Designing a minibinder against a bacterial PIN domain protein

The target is a bacterial PIN domain-containing protein, a member of a family best known for its ribonucleases. The site lies mainly on its helices, where a patch of nonpolar side chains is bordered by charged ones.

Target sequence: MGKKYLIDSNCIIDFCNGKLPAPARELFFAIEQPVISVITQIEVLGFEIAERKEEKLLNDFISIATILPLNLPVALKTIEIKKRARIKLPDAVIAATALHVNSILLTRNVSDFKHIAGLKLQNPWDL

Starting binder, 65 residues: DLKIIAKIMMKLVKQDGDLTPEELLVKFWIKAARYFRSYKTRRILIEEFWEELKKEEKKKKKKKK

Co-folded model of the target and the binder:
Amino acid sequence: MGKKYLIDSNCIIDFCNGKLPAPARELFFAIEQPVISVITQIEVLGFEIAERKEEKLLNDFISIATILPLNLPVALKTIEIKKRARIKLPDAVIAATALHVNSILLTRNVSDFKHIAGLKLQNPWDL
Amino acid sequence: DLKIIAKIMMKLVKQDGDLTPEELLVKFWIKAARYFRSYKTRRILIEEFWEELKKEEKKKKKKKK
């Protein structure tokens, strides 16, 4: 209950679409304050969303989330990550953000992040 | 008191169309999170809402038969 999570795009989309299994959904309900990277905000809302009901739910979720900026501390951590690993910039920012705030990165794509030292990962589908 | 609030919020959530029970639960949680900072309050509201959804699922099954 006291664990801090940084939530990635796919987890948000699956939550809002009702696709998460019950244990994963319960994890989301136990989060006091959803926290996401500004990169995740862009990824979730930057798609052409055909279904108006889905678009509204995603916007509503983002509206209650704490959105962490790509500020100088996060940028400096991103630089360190990119020097050590071959990783795409958006993922590096998300990883740096999670490290900066000492949070567990909630993601289905654990393999994309496994090589980043000190990063805590949780796939909500493995609960 | 929170039961009354949950029932009012349930009516508001259902206005936006034909959602599955899981989608309604998510929508209700987002509304609760917008208005109530307390984790304890939101959890009570979610539990009340889930109970009301279970009652409506039973009604739907009876109509299908």

All structures and binding effects described here are computed estimates, which only experiment could confirm. Each step applies swaps to the incumbent, the best design so far. Target residues are always identified as such, and all others belong to the binder.

1. D18W+I30Y replaces a loop aspartate that hydrogen-bonds through its backbone to target K53, and a helix 2 isoleucine resting on target D60, F61 and I64. The swaps may render the binder far less potent than the starting design, which remains the incumbent. No reliable binding position emerges. Either ring could crowd the interface, but their effects cannot be separated.

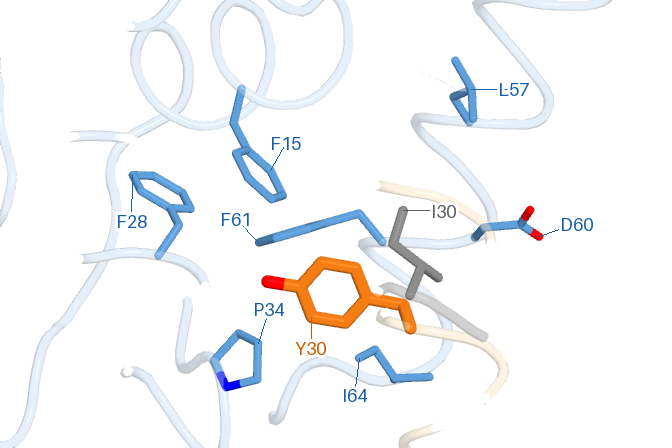
I30Y near target F15, D60, F61 and I64, with the old side chain gray, the new one orange and target residues blue. Throughout, dashed lines are the polar contacts of just the one model drawn; the text goes by what most predictions agree on, which may be fewer bonds.

2. E22M+V26L alters helix 2, where E22 lies against target G18 and V26 against target F15. With these swaps, the binder plausibly binds worse, according to the prediction, and neither is kept. Its placement is uncertain, so the lost charge and the longer leucine are both possible causes.

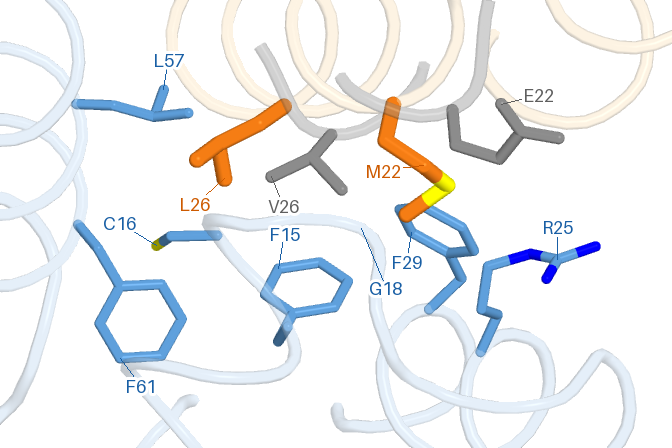
V26L and E22M beside target F15, C16, G18 and R25.

3. D16E+V26T+I30F+R34G revisits V26 and I30 on the nonpolar patch. It also changes D16 of helix 1, salt-bridged to target K56, and R34 of helix 2, which pairs with target D60, hydrogen-bonds to target S63 and touches target I64. Predicted affinity falls steeply, and the incumbent stays. The new contacts cannot be trusted, although glycine clearly lacks the side chain that made arginine's bonds.

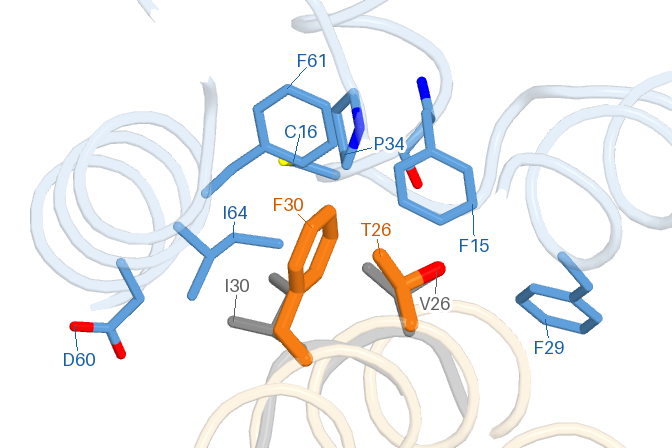
I30F and V26T, overlaid on the incumbent's pose, near target F15, C16, F61 and I64.

4. V26L+A33W enlarges the valine on target F15 and a helix 2 alanine that grazes target I64. Recognition of the target is predicted to be poorer, and the variant is dropped. It finds no well-defined seat. Having appeared in two losses, V26L is suspect, but it has a different companion each time.

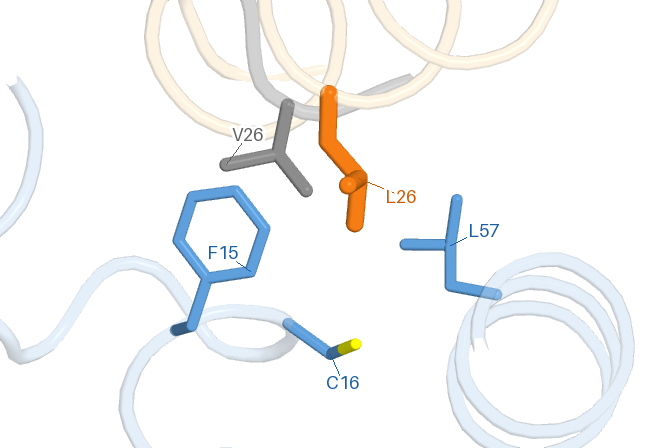
V26L with target F15, C16 and L57.

5. L19A+E22D+A33G+Y39S shortens side chains in the loop, helix 2 and helix 3 that meet target K53, G18, I64 and A30, respectively. The computed result is a loss in affinity, so the incumbent stands. D22 gains a salt bridge to target R25 and S39 touches target E32, but A19 loses its hold, and the bonds from D16 and D18 to target K56 and K53 disappear. The new ion pair apparently cannot repay the lost contacts, and glycine may also loosen the helix.

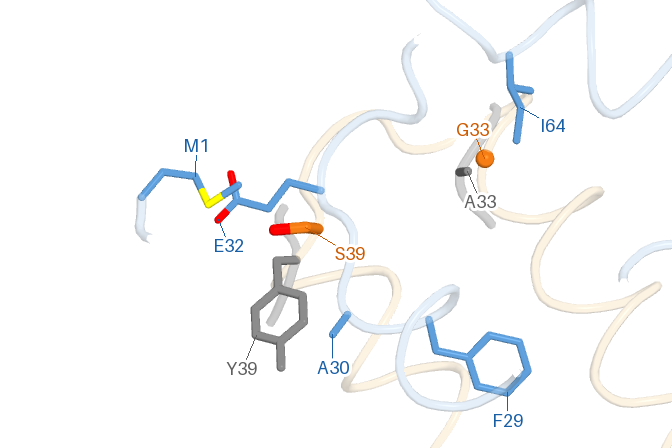
Y39S and A33G near target F29, A30, E32 and I64.

6. D16E+E22R+I30G+I46T changes the partners of target K56 and G18, along with I30 on target F61 and its neighbours, and I46 of helix 3 on target F29. The set is modelled as strongly affinity-reducing and is discarded. No dependable complex results. Likely liabilities are the loss of nonpolar surface and a new positive charge near target R25.

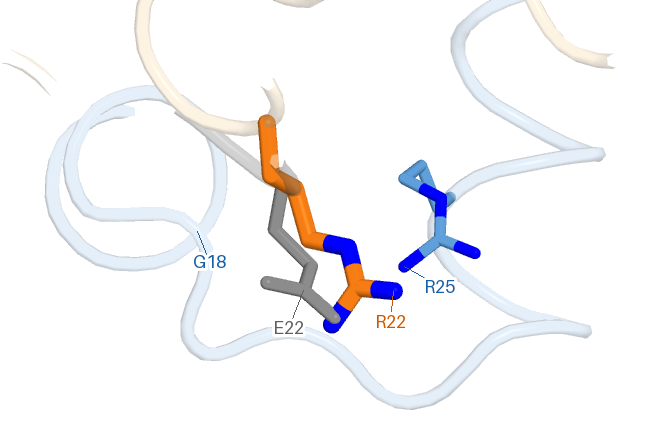
E22R, overlaid on the incumbent's pose, with target G18 and R25.

7. D16Q+I30F neutralizes the aspartate paired with target K56 and puts a ring where isoleucine meets target D60, F61 and I64. This is expected to make the binder much less potent, and the incumbent is retained. The bound arrangement is unresolved. Every large loss so far includes a swap at I30, which suggests that this spot suits a medium-sized aliphatic side chain.

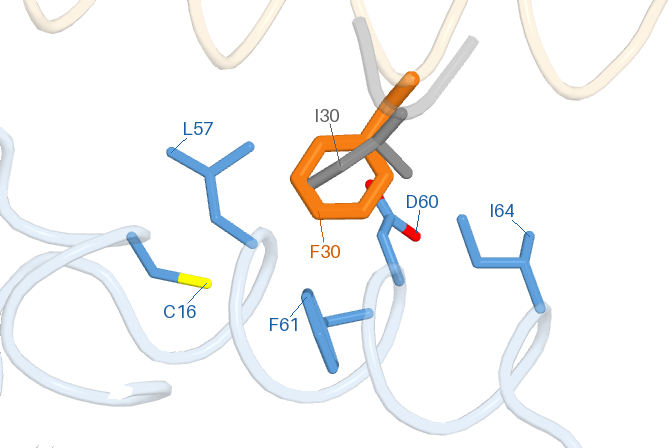
I30F among target L57, D60, F61 and I64.

8. V26F+I30Y places rings on successive turns of helix 2, where valine meets target F15 and isoleucine meets target D60, F61 and I64. With both in place, the binder is predicted to bind far worse, and neither is adopted. No convincing fit is found, perhaps because the added bulk holds the helix off the target.

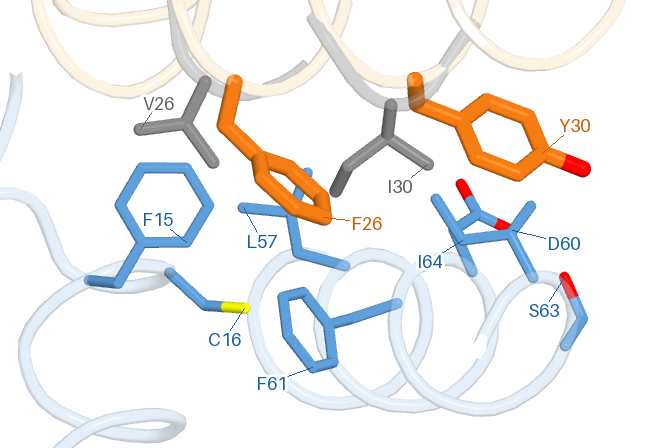
V26F and I30Y facing target F15, L57, F61 and I64.

9. L25E+Y39F replaces a helix 2 leucine lying against target R25 and F29, and removes the hydroxyl from the tyrosine on target A30. Predicted affinity goes up, and this variant becomes the incumbent. E25 forms a salt bridge with target R25 while still touching target F29, and F39 spreads across target A30, I31 and E32. Charge pairing, broader ring contact or both seem to outweigh the links that D16, D18 and L19 lose to target K56 and K53.

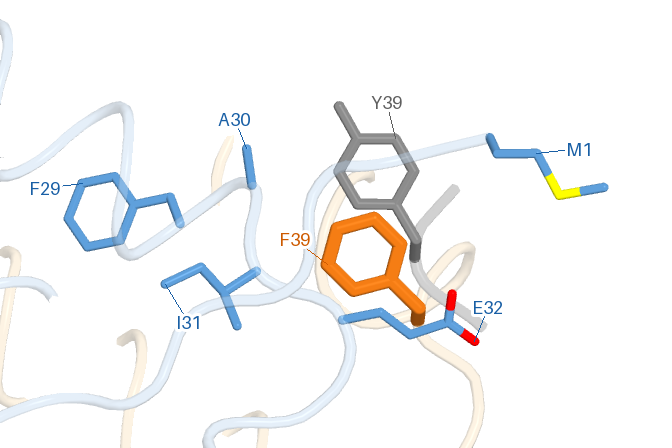
Y39F beside target A30, I31 and E32.

10. E23M+K27Q+W50Q+K61R spans two helices. In helix 2, E23 skims target N17 and G18, and K27 skims target L57. In helix 3, W50 rests on target F29, while K61 has no lasting contact. Modelled recognition is better, and all four swaps carry forward. M23 settles against target N17, K53 and L57, Q27 meets target L57 more fully, and Q50 hydrogen-bonds to target E26, which also gains a salt bridge from R43. R61 stays clear of the target, so the other three swaps are likelier contributors, though none is isolated.

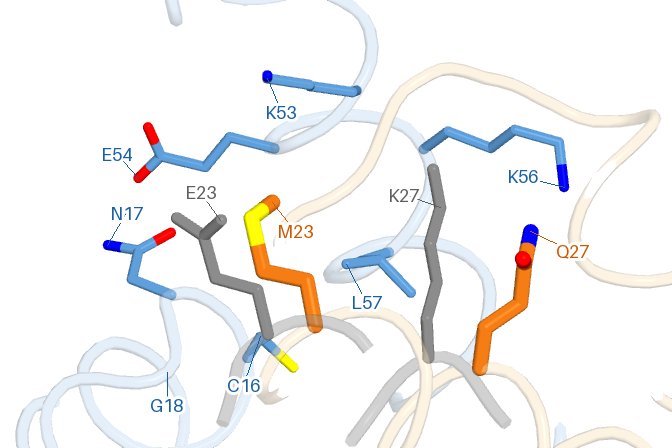
E23M and K27Q near target N17, K53, K56 and L57.

11. L19T+R42Y changes the loop leucine on target K53 and a helix 3 arginine that hydrogen-bonds to the backbone of target E32. The variant shows a large computed loss in affinity and is set aside. Its position on the target is doubtful. Tyrosine may be unable to reproduce arginine's flexible reach to the backbone, though L19T could share the blame.

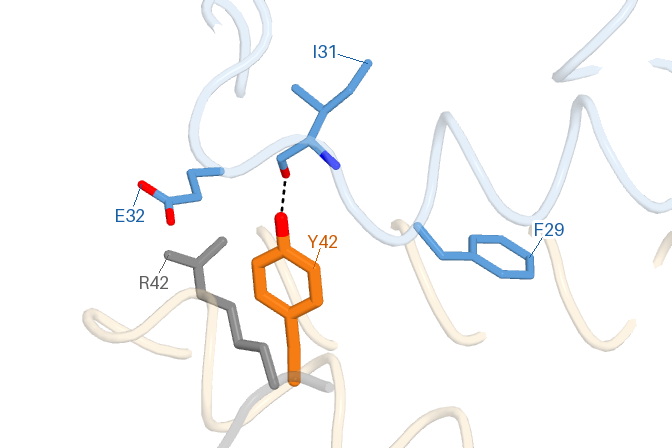
R42Y with target F29, I31 and E32.

12. E25D+V26L+F39H+R43E shortens the glutamate paired with target R25, enlarges the valine on target F15 and C16, and makes the ring over target A30, I31 and E32 more polar. It also reverses the charge of R43, which pairs with target E26 and hydrogen-bonds to the backbone of target F29. The combination is predicted to be sharply affinity-reducing, leaving the incumbent in place. Without a trustworthy complex, repulsion between E43 and target E26 is only one candidate explanation.

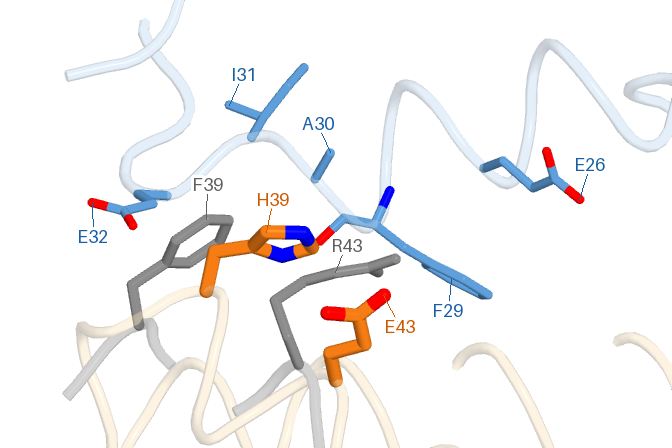
F39H and R43E near target E26, F29, A30 and E32.

13. R42Y+Q50K replaces the residues that hydrogen-bond to the backbone of target E32 and to target E26. The swaps are expected to leave the binder far less potent and are not kept. Y42 leans on target F29 without the backbone bond, K50 only brushes target E26, and F39 slips off target A30 and I31. A second large loss involving R42Y suggests that the arginine helps position helix 3.

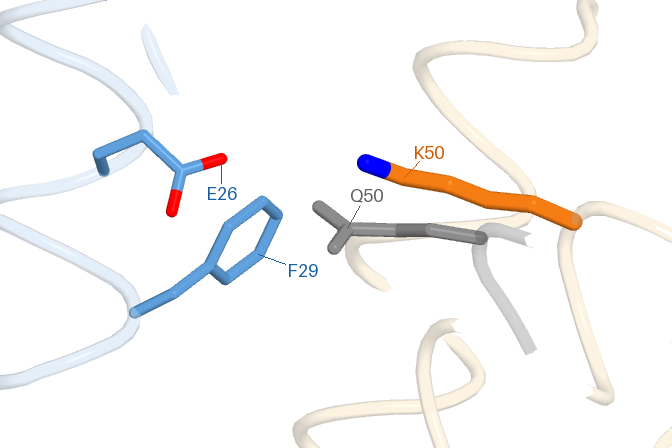
Q50K beside target E26 and F29.

14. Q27R+R34Y changes the glutamine on target L57 and the arginine bonded to target D60 and S63. As modelled, the binder plausibly binds about as well as before, so the incumbent stays. R27 keeps the contact with target L57, while Y34 gives up the polar bonds and rests on target I64. Nonpolar contact may compensate for them here.

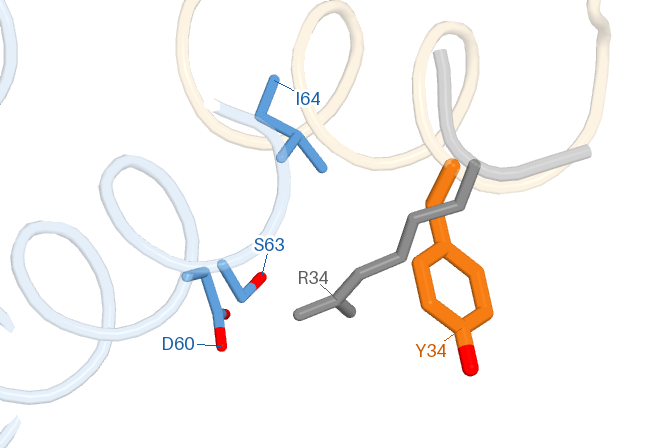
R34Y with target D60, S63 and I64.

15. I8K+I46M changes a helix 1 residue with no persistent target contact and the isoleucine on target F29. Predicted affinity rises, and both swaps join the incumbent. K8 remains off the interface and M46 stays on target F29. W29 gains a hydrogen bond to the backbone of target F29, while R43 loses its salt bridge to target E26. Flexible methionine may let the surfaces settle together, but the contacts do not clearly explain the gain.

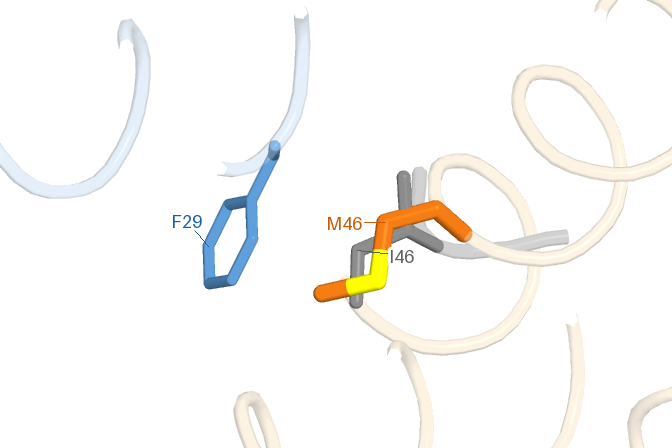
I46M against target F29.

16. W29L+I30F shrinks the helix 2 tryptophan that spans target F15, F28, F29, P34, F61 and I64, and enlarges its neighbour on target D60, F61 and I64. The computed outcome is a large loss in affinity, and the incumbent holds. L29 reaches only target F15 and F29 and lacks the backbone hydrogen bond. F30 adds target L57, but R34 loses its bonds to target D60 and S63. A ring next door apparently cannot replace the tryptophan.

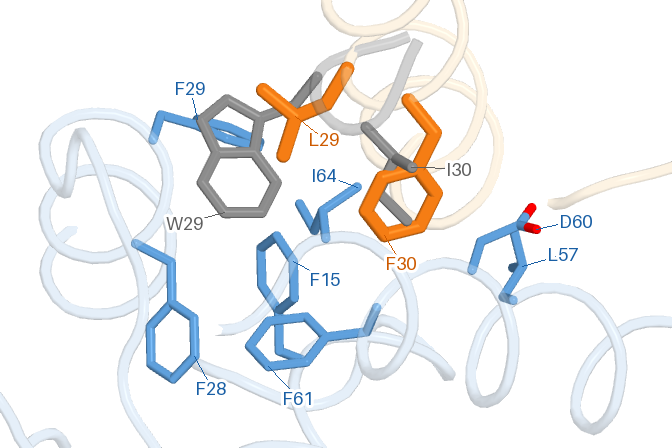
W29L and I30F among target F15, F29, L57, F61 and I64.

The best design is that of step 15, which carries I8K+E23M+L25E+K27Q+Y39F+I46M+W50Q+K61R. It is predicted to bind far better than the start, and its interface is modelled with confidence.

Final sequence: DLKIIAKKMMKLVKQDGDLTPEMLEVQFWIKAARYFRSFKTRRILMEEFQEELKKEEKKKRKKKK

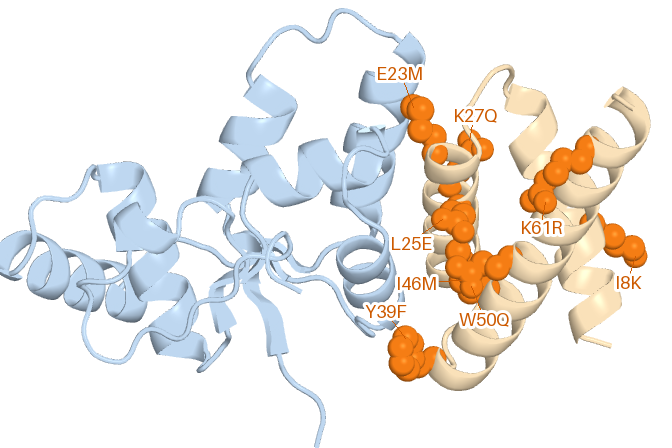
The whole final complex, with the target pale blue, the binder pale orange and side chains that differ from the start as orange spheres.

The predictions favor a binder whose helix 2 fits the nonpolar patch around target F15, F29, F61 and I64. That means a broad tryptophan at 29, flanked by compact, branched V26 and I30, with methionine at 23 and glutamine at 27 extending the cover to target L57. On helix 3, they favor phenylalanine at 39 over target A30 to E32, and methionine at 46 on target F29.

At the rim, the favored side chains are polar: glutamate at 25 for target R25, arginine at 42 for the backbone of target E32, and glutamine at 50 for target E26. The salt bridges of D16 and R34 look more negotiable. Swaps to avoid are rings or glycine at 30, larger residues at 26, leucine at 29 and tyrosine at 42. Because every swap is tested alongside others, these preferences remain inferences from combinations.